The most distinctive feature of this site is a loop histidine, a residue that is both aromatic and able to hydrogen bond. It belongs to a DUF192 domain-containing protein from Chloroflexota, and the binder is a nanobody. All structures, gains, losses and neutral results described here were computed; none was measured.

Target sequence: MLQVDNLTQRTRIVQDGRVANTFWTRMKGLMGVRDLPPGDGLLLTPANSIHTHFMAIPIDVLYVRSDGRVIDVDENLRPWRFARIRRQARFVIELPAGTIARQGIAVGDTIGIHY

Starting nanobody: QVQLVESGGGLVQAGGSLRLSCAASGSTISDYIMGWYRQAPGKQRELVAVINPAGRIHYADSVEGRSTISSDNAKNTVYLQLSSLKPEDTAVYYCNAFRSFLGALNEDQIYWGQGTQVTVSS

Folding the sequences together gives this model.
């Protein structure tokens, strides 16, 4: 079970998330027309970009350096896209669209990742 | 390492047809999501069509009903048949291959061809 904290803002971003390794087989069925799977986040590791091909809905994305710093974000990334490469990212976190705005997640925040 | 070489572009009159080919080498295409993208001058690159290893296909709205993507695994080649061509289809068409774990990408997991020019005259 993935949990992600915003250590800068002292908030919880992801309470019951998934990690790509163990989630891969289940996500294969979700690449069609279904919404983001149950849970409030997906960690992709290692990764410095993502694609949204075969997704049904847009998502929010955090690009995270190995030390936990959020170095960039994509808000409302639409299906059928390649995201721009962020060379310093080692983790990418997919979130439901609107999460970044609702929680005020900012570039420069430090996050803690637990799974 | 996958290399992709497009062919089949050229000058065609409106209403005409072309078949674009993308020959892959260095790996087999059967494990890759294969796609065609295009870029007109002054515009961003846009998706045209994509096919995944399971045979699922998606077409952009602008070409749906006028295009067919297919693969021939024995020839390690992906095709895009374009018909009822319009001047607005004029662009460089790029073949793309990628394989990712649940959306995860690194720079070295996406392959692009050099592109083939399609020009549709009125």
């Amino acid at each position: 079970m993935l949990q992600v904290d915003n250590l800068t803002q002292r908030t919880r971003i992801v309470q019951d998330g998934r990690v790509a390794n163990t989630f891969w087989t289940r996500m294969k069925g979700l690449m069609g027309v279904r919404d983001l799977p149950p849970g409030d986040g997906l960690l992709l590791t290692p990764a410095n970009s993502i694609h949204t091909h075969f997704m049904a809905i847009p998502i929010d994305v955090l690009y995270v350096r190995s030390d936990g710093r959020v170095i960039d974000v994509d808000e409302n990334l639409r299906p059928w896209r390649f995201a721009r490469i962020r060379r310093q990212a080692r983790f990418v976190i997919e979130l439901p669209a609107g999460t970044i705005a609702r929680q005020g997640i900012a570039v420069g925040d430090t996050i803690g990742i637990h799974y | 390492q996958v290399q992709l070489v497009e062919s089949g572009g050229g000058l065609v009159q409106a209403g005409g047809s072309l078949r674009l080919s993308c020959a892959a080498s260095g790996s087999t295409i059967s494990d890759y999501i294969m796609g065609w993208y295009r870029q007109a001058p002054g515009k961003q690159r846009e998706l045209v069509a994509v096919i995944n290893p399971a045979g699922r296909i998606h077409y952009a709205d602008s070409v749906e009903g006028r295009s067919t993507i297919s693969s021939d695994n024995a020839k390690n080649t992906v095709y895009l048949q374009l018909s009822s061509l319009k001047p607005e289809d004029t662009a460089v068409y790029y073949c793309n291959a990628f394989r990712s774990f649940l959306g995860a990408l690194n720079e070295d997991q996406i392959y692009w061809g050099q592109g083939t020019q399609v020009t549709v005259s009125s």

Numbering runs sequentially along each chain. The histidine is target His51. In the starting model, binder Phe98, Ser100, Gly103 and Leu105, all in CDR3, met it. Nearby, target Phe82 and Trp80 offered aromatic surface, while target Phe54 faced CDR1 and CDR2.

## Mutant 1: positions 56, 105 and 107

This mutant carried phenylalanine in place of Arg56 (CDR2), arginine in place of Leu105 and aspartate in place of Glu107 (both CDR3). The predicted effect was strongly negative, and the starting design remained the running best. Leu105 had packed against target Ile50, His51 and Phe82, Arg56 against Phe54, and Glu107 against Ile85. The mutant gave no reliable pose. A charged arginine probably suited the largely nonpolar surroundings of Leu105 poorly.

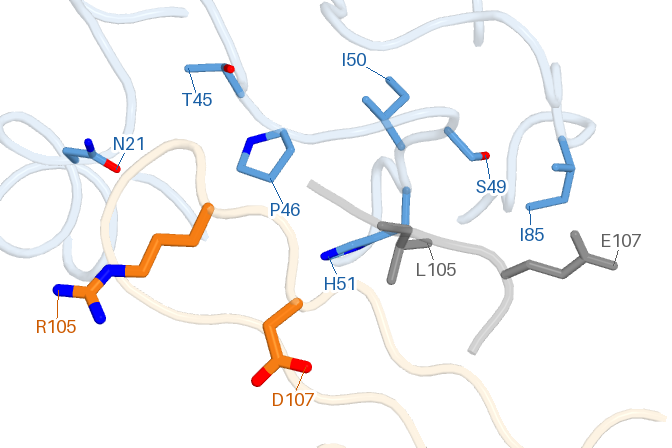
Arginine in place of Leu105 and aspartate in place of Glu107, laid onto the earlier pose, near target Ser49, Ile50, His51 and Ile85; old side chains are gray, new ones orange and target residues blue. The close-ups each come from a single predicted structure, whose polar contacts are dashed; a bond that most other predictions lack is treated as absent in the text.

## Mutant 2: positions 52, 104 and 107

Lysine in place of Asn52 (CDR2), asparagine in place of Ala104 and tyrosine in place of Glu107 (both CDR3) were tested together. A large predicted loss followed, so the running best stood. Asn52 had touched target Phe54, Ala104 had packed on Leu44, and Glu107 on Ile85. No dependable placement emerged for the new side chains. Asparagine is larger and more polar than alanine, a likely poor match for Leu44.

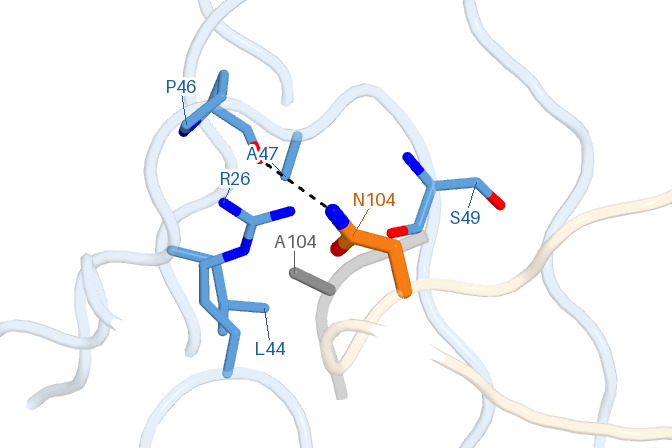
Asparagine in place of Ala104, near target Leu44, Pro46 and Ala47.

## Mutant 3: positions 102, 105 and 106

Three CDR3 replacements were combined: serine for Leu102, tyrosine for Leu105 and aspartate for Asn106. The mutant scored below the running best, which was kept. Before the change, Leu102 packed on target Ala20 and Trp24, Leu105 on Ile50, His51 and Phe82, and the Asn106 side chain bonded to the backbone of Asn48. The new pose was too uncertain to interpret. Aspartate swaps a neutral amide for a negative charge, which may have disturbed that bond.

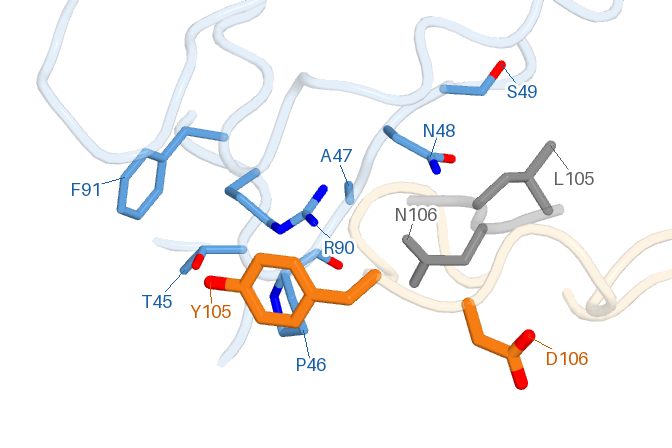
Tyrosine in place of Leu105 and aspartate in place of Asn106, laid onto the earlier pose, near target Ala47, Asn48 and Ser49.

## Mutant 4: positions 100 and 106

Threonine in place of Ser100 and glycine in place of Asn106, both in CDR3, were predicted to impair binding severely. The running best did not change. Ser100 had hydrogen bonded to target His51, and Asn106 to the backbone of Asn48. The model could not place the mutant with confidence. Glycine has no side chain with which to keep the Asn106 bond, a probable part of the loss.

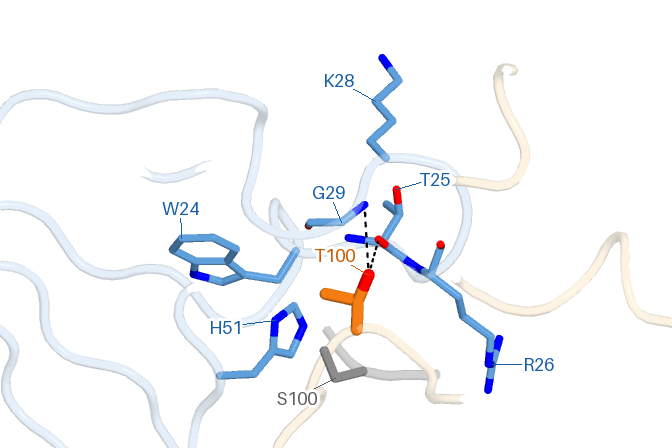
Threonine in place of Ser100, near target Arg26, Gly29 and His51.

## Mutant 5: positions 28, 100 and 110

Serine replaced Thr28 (CDR1), alanine replaced Ser100 and leucine replaced Ile110 (both CDR3). This brought a clear predicted gain, and the mutant became the running best. Position 28 had no steady contact before or after, and Leu110 kept the packing on target Phe82. Ala100 lost the bond to His51 and made only slight contact there. The backbone of Arg99 now bonded to His51, though its side chain lay near the like-charged target Arg26. These contacts do not clearly explain the gain.

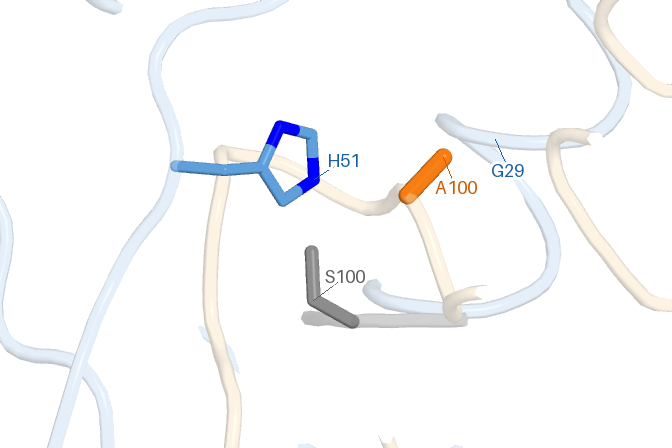
Alanine in place of Ser100, with the old binder laid onto the new pose, near target Gly29 and His51.

## Mutant 6: positions 54, 105 and 106

Glutamate in place of Ala54 (CDR2) was joined by glutamine in place of Leu105 and tryptophan in place of Asn106 (both CDR3). The mutant scored far below the running best, which was retained. Ala54 had packed on target Met31, Leu105 on Ile50, His51 and Phe82, and Asn106 had bonded to the backbone of Pro46 and Asn48. None of this could be traced in a trustworthy pose afterwards. Glutamate probably placed an unsuitable charge beside nonpolar Met31.

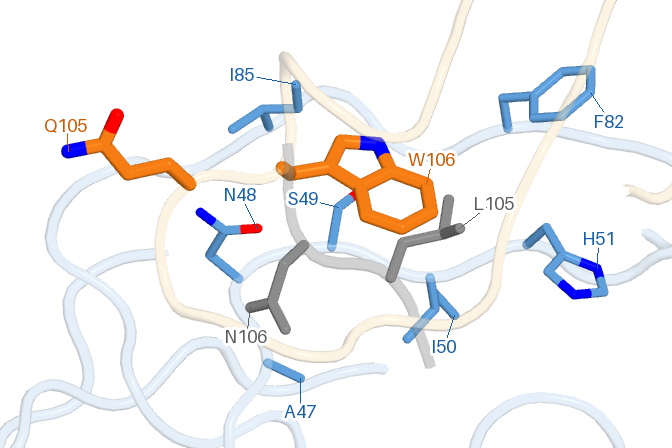
Tryptophan in place of Asn106 and glutamine in place of Leu105, near target Ala47, Asn48, His51 and Phe82.

## Mutant 7: positions 56, 57 and 106

With glycine in place of Arg56, methionine in place of Ile57 (both CDR2) and glycine in place of Asn106 (CDR3), there was a plain predicted loss. The running best was unchanged. Arg56 had bonded to the backbone of target Gly32 and packed on Phe54; Gly56 only grazed Phe54. Gly106 kept just a light touch on Asn48, and position 57 had no steady contact either way. The missing side chains at 56 and 106 plausibly account for the lost bonds.

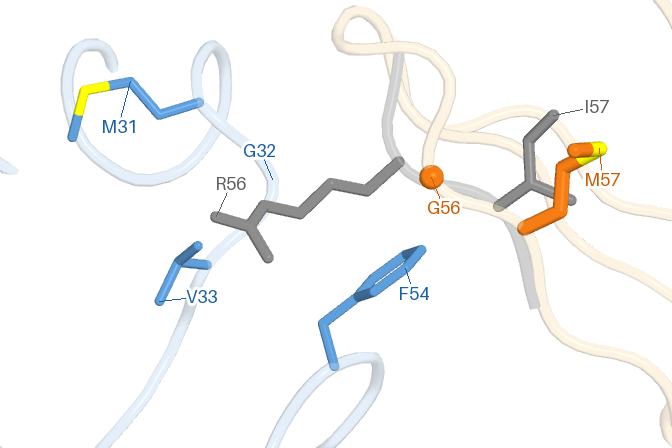
Glycine in place of Arg56 and methionine in place of Ile57, near target Met31, Gly32 and Phe54.

## Mutant 8: positions 98 and 102

Valine in place of Phe98 and aspartate in place of Leu102, both in CDR3, were predicted to be neutral, and the running best stayed in place. Val98 still packed on target His51 and Phe82 but lost His53, which Ile33 picked up. Asp102 contacted Ala20, Thr25 and Leu44, while the backbone bond from position 102 to Arg34 disappeared. Valine is smaller than phenylalanine but also nonpolar, which may be why much of the packing survived.

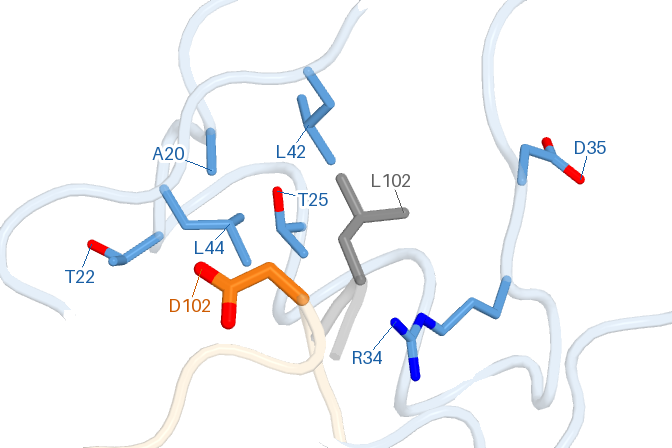
Aspartate in place of Leu102, near target Ala20, Thr25, Arg34 and Leu44.

## Mutant 9: positions 30, 33 and 98

Tyrosine in place of Ser30, phenylalanine in place of Ile33 (both CDR1) and glycine in place of Phe98 (CDR3) produced a large predicted loss. The running best was kept. Ser30 had no steady contact, Ile33 had packed on target Phe54, and Phe98 on His51, His53 and Phe82. The resulting pose was not firm enough to read. Glycine removed a whole nonpolar side chain at 98, a likely handicap.

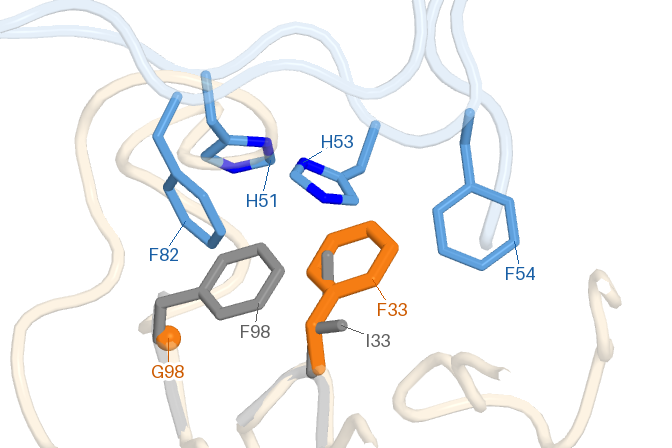
Phenylalanine in place of Ile33 and glycine in place of Phe98, laid onto the earlier pose, near target His51, His53, Phe54 and Phe82.

## Mutant 10: positions 33, 53 and 105

Glutamine replaced Ile33 (CDR1), isoleucine replaced Pro53 (CDR2) and serine replaced Leu105 (CDR3). The predicted effect was heavily negative, leaving the running best as it was. Ile33 had packed on target Phe54, Pro53 had made slight contact with Leu30, and Leu105 had covered Ile50, His51 and Phe82. No secure pose was found. Small, polar serine probably could not replace leucine's nonpolar surface.

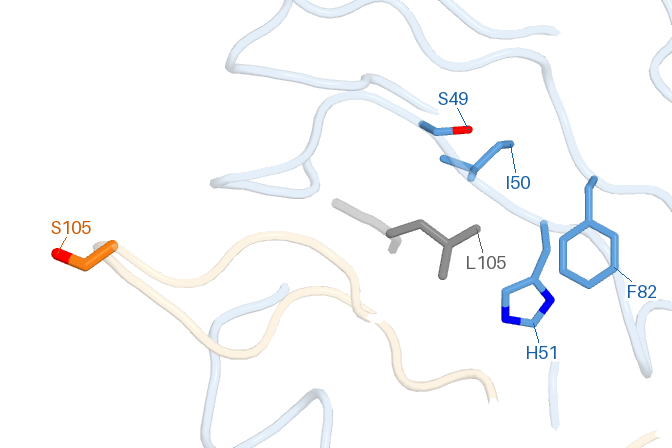
Serine in place of Leu105, laid onto the earlier pose, near target Ser49, Ile50, His51 and Phe82.

## Mutant 11: positions 104 and 105

Proline in place of Ala104 and tryptophan in place of Leu105, neighbors in CDR3, were predicted to impair binding strongly. The running best held. Ala104 had packed on target Leu44; Leu105 had packed on Ile50, His51 and Phe82, with backbone bonds to Asn48 and Ser49. The mutant's contacts could not be assigned reliably. Tryptophan is nonpolar but far bulkier than leucine, so size may have been the difficulty.

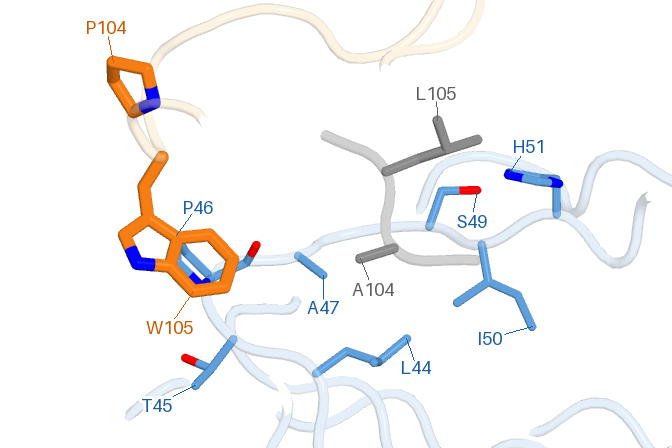
Tryptophan in place of Leu105 and proline in place of Ala104, laid onto the earlier pose, near target Leu44, Ile50 and His51.

## Mutant 12: positions 98, 100 and 102

Valine for Phe98 and aspartate for Leu102 returned, now with serine in place of Ala100, all in CDR3. The mutant scored clearly above the running best and replaced it. Asp102 bonded to the backbone of target Asn21, and the backbone of Ser100 bonded to His51. Arg99 no longer sat near Arg26. Since the same valine and aspartate without serine had been neutral, serine appears to have made the difference in this setting, perhaps through its polarity.

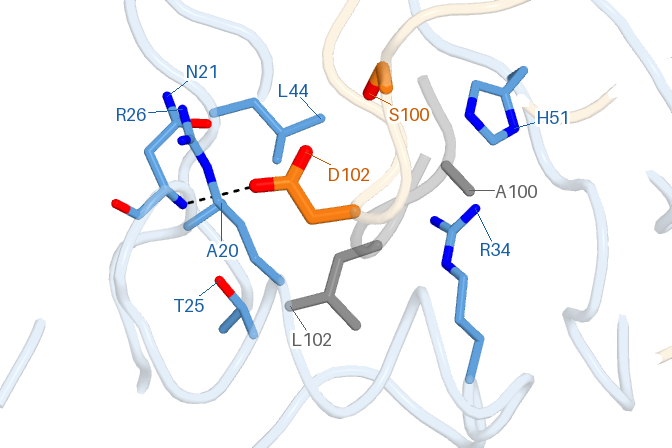
Aspartate in place of Leu102 and serine in place of Ala100, near target Asn21, Thr25, Arg34 and His51.

## Mutant 13: positions 96 and 105

Glycine in place of Asn96 and phenylalanine in place of Leu105, both in CDR3, left the prediction essentially level, and the running best was not replaced. Gly96 lost the packing on target Phe82, while Phe105 gained it and kept Ile50, His51 and the backbone bonds to Asn48 and Ser49. In CDR2, Asn52 and Arg56 lost bonds to the backbone of Leu30 and Met31. Phenylalanine's nonpolar surface may have offset some of these losses.

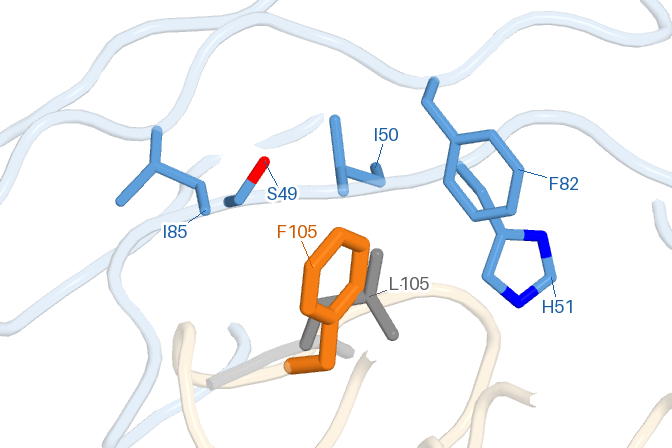
Phenylalanine in place of Leu105, near target Ile50, His51, Phe82 and Ile85.

## Mutant 14: positions 56, 98 and 102

Isoleucine in place of Arg56 (CDR2) came with phenylalanine in place of Val98 and leucine in place of Asp102 (both CDR3). A large predicted loss resulted, so the running best remained. Ile56 lost the bond to the backbone of target Met31 and barely met Phe54. Phe98 regained His53, and Leu102 traded the Asn21 bond for packing on Ala20, Arg34 and Leu42. Isoleucine's lack of a polar group probably explains the lost Met31 bond.

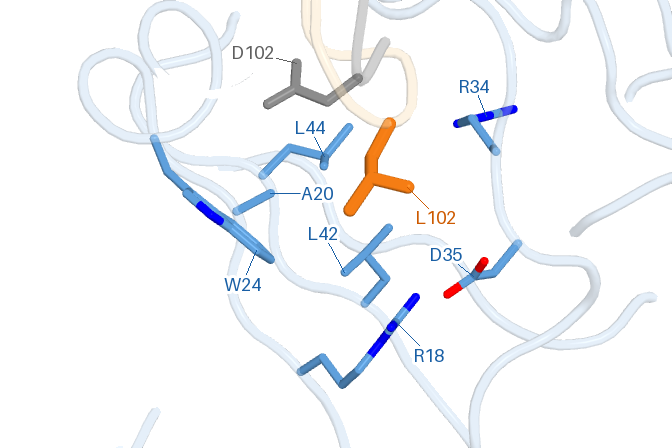
Leucine in place of Asp102, near target Ala20, Arg34, Leu42 and Leu44.

## Mutant 15: positions 56, 106 and 107

Valine in place of Arg56 (CDR2), histidine in place of Asn106 and leucine in place of Glu107 (both CDR3) were predicted to weaken binding greatly. The running best was unaffected. Arg56 had bonded to the backbone of target Met31, Asn106 to that of Pro46 and Asn48, and Glu107 had formed a salt bridge with Arg87. The new arrangement remained unresolved. Uncharged leucine could not maintain that salt bridge, a probable contributor.

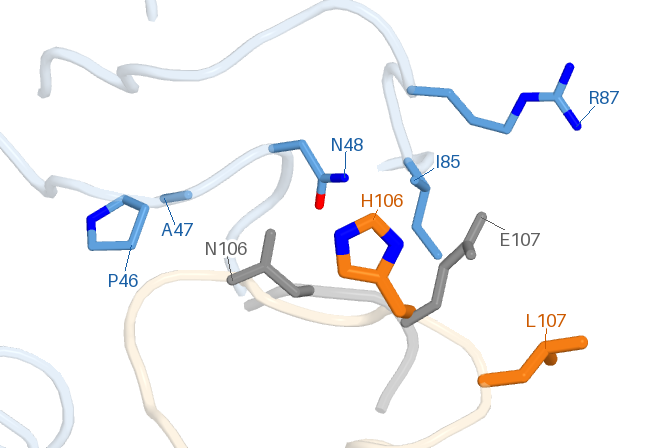
Histidine in place of Asn106 and leucine in place of Glu107, near target Asn48, Ile85 and Arg87.

## Mutant 16: positions 50, 102 and 104

Tyrosine replaced both Val50 (CDR2) and Asp102 (CDR3), and aspartate replaced Ala104 (CDR3). This mutant fell far below the running best, which was kept. Val50 had packed on target Trp80, Asp102 had bonded to the backbone of Asn21, and Ala104 had packed on Leu44. No pose could be trusted. Aspartate's charge was probably unwelcome beside Leu44.

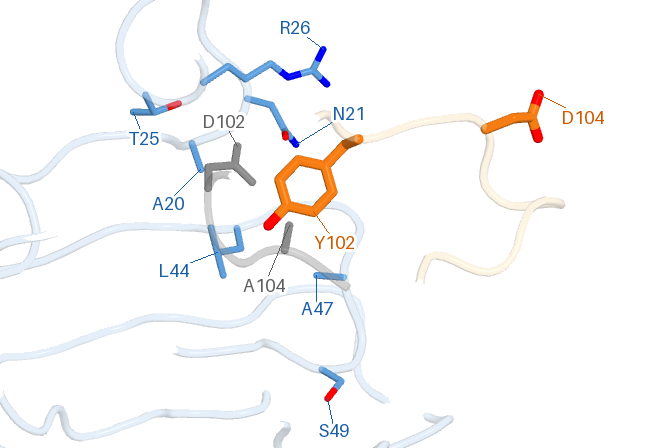
Tyrosine in place of Asp102 and aspartate in place of Ala104, laid onto the earlier pose, near target Asn21, Thr25 and Leu44.

## Mutant 17: positions 52 and 104

Arginine in place of Asn52 (CDR2) and leucine in place of Ala104 (CDR3) gave a large predicted loss, and the running best carried on. Asn52 had bonded to the backbone of target Leu30 and packed on Phe54, while Ala104 had packed on Leu44. The mutant offered no settled pose. Leucine is nonpolar like alanine but larger, so space at 104 may be limited.

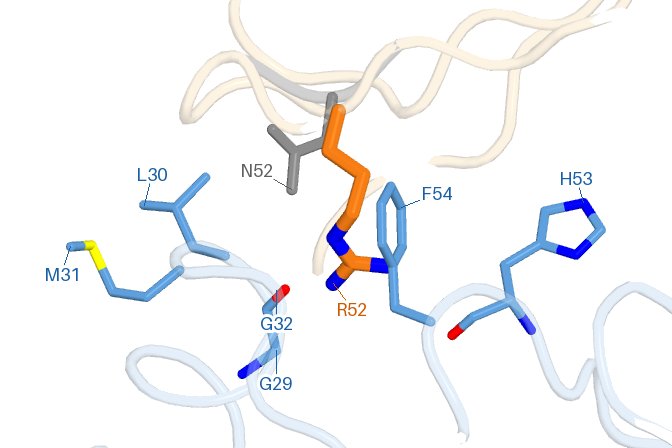
Arginine in place of Asn52, laid onto the earlier pose, near target Leu30, Met31 and Phe54.

## Mutant 18: positions 54 and 109

Valine in place of Ala54 (CDR2) and asparagine in place of Gln109 (CDR3) were predicted to improve binding clearly, and this mutant became the running best. Position 54 packed on target Leu30 before and after; position 109 had no steady contact. Elsewhere, Ser100 gained a hydrogen bond to His51 and Glu107 one to Asn48, while Leu47 lost Trp80 and Asn106 lost its bond to Pro46. Valine's larger nonpolar surface may have helped, but the two replacements were not separated.

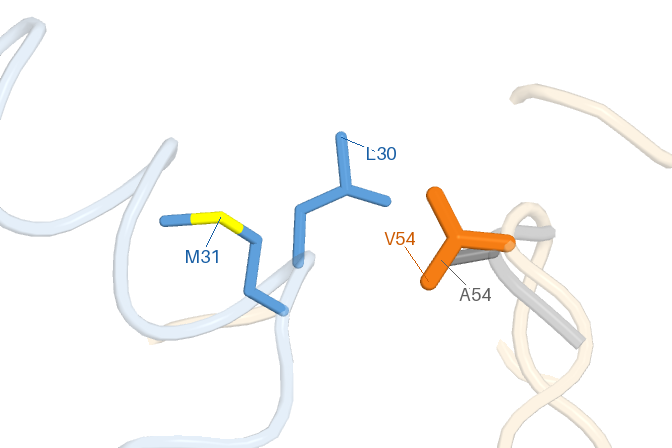
Valine in place of Ala54, near target Leu30 and Met31.

## What this target wants from a binder

The last mutant was the overall best, with a large predicted gain over the starting design. It differed at positions 28, 54, 98, 102, 109 and 110; position 100 had returned to serine.

Final design: QVQLVESGGGLVQAGGSLRLSCAASGSSISDYIMGWYRQAPGKQRELVAVINPVGRIHYADSVEGRSTISSDNAKNTVYLQLSSLKPEDTAVYYCNAVRSFDGALNEDNLYWGQGTQVTVSS

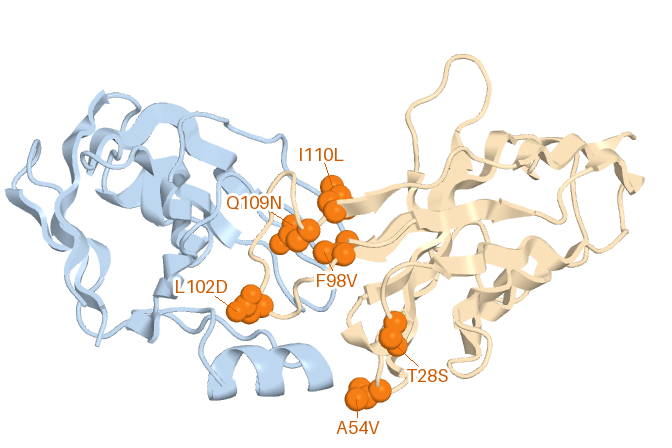
The whole final complex, with the target pale blue, the binder pale orange and the side chains that differ from the start shown as orange spheres.

The predictions favor a CDR3 that surrounds target His51. Position 105 suits a nonpolar side chain of moderate size: leucine served throughout and phenylalanine was tolerated, whereas polar, charged or bulkier replacements appeared only in losing mutants. Position 98 accepted valine or phenylalanine. Serine at 100 was favored over alanine once Val98 and Asp102 were present. Asp102 could reach the Asn21 backbone, although leucine there was not clearly worse on its own.

The predictions also favor keeping small Ala104 beside Leu44, Asn106 near Asn48, and Glu107 opposite Arg87. In CDR2, Asn52 and Arg56 bonded to the target backbone, and position 54 suited a small nonpolar side chain. Ile33 supplied nonpolar contact to Phe54.

What to avoid is charge or bulk at 104 and 105, and the loss of the polar side chains at 56 and 106. Most of these warnings come from combined replacements, so the share owed to any one position remains uncertain.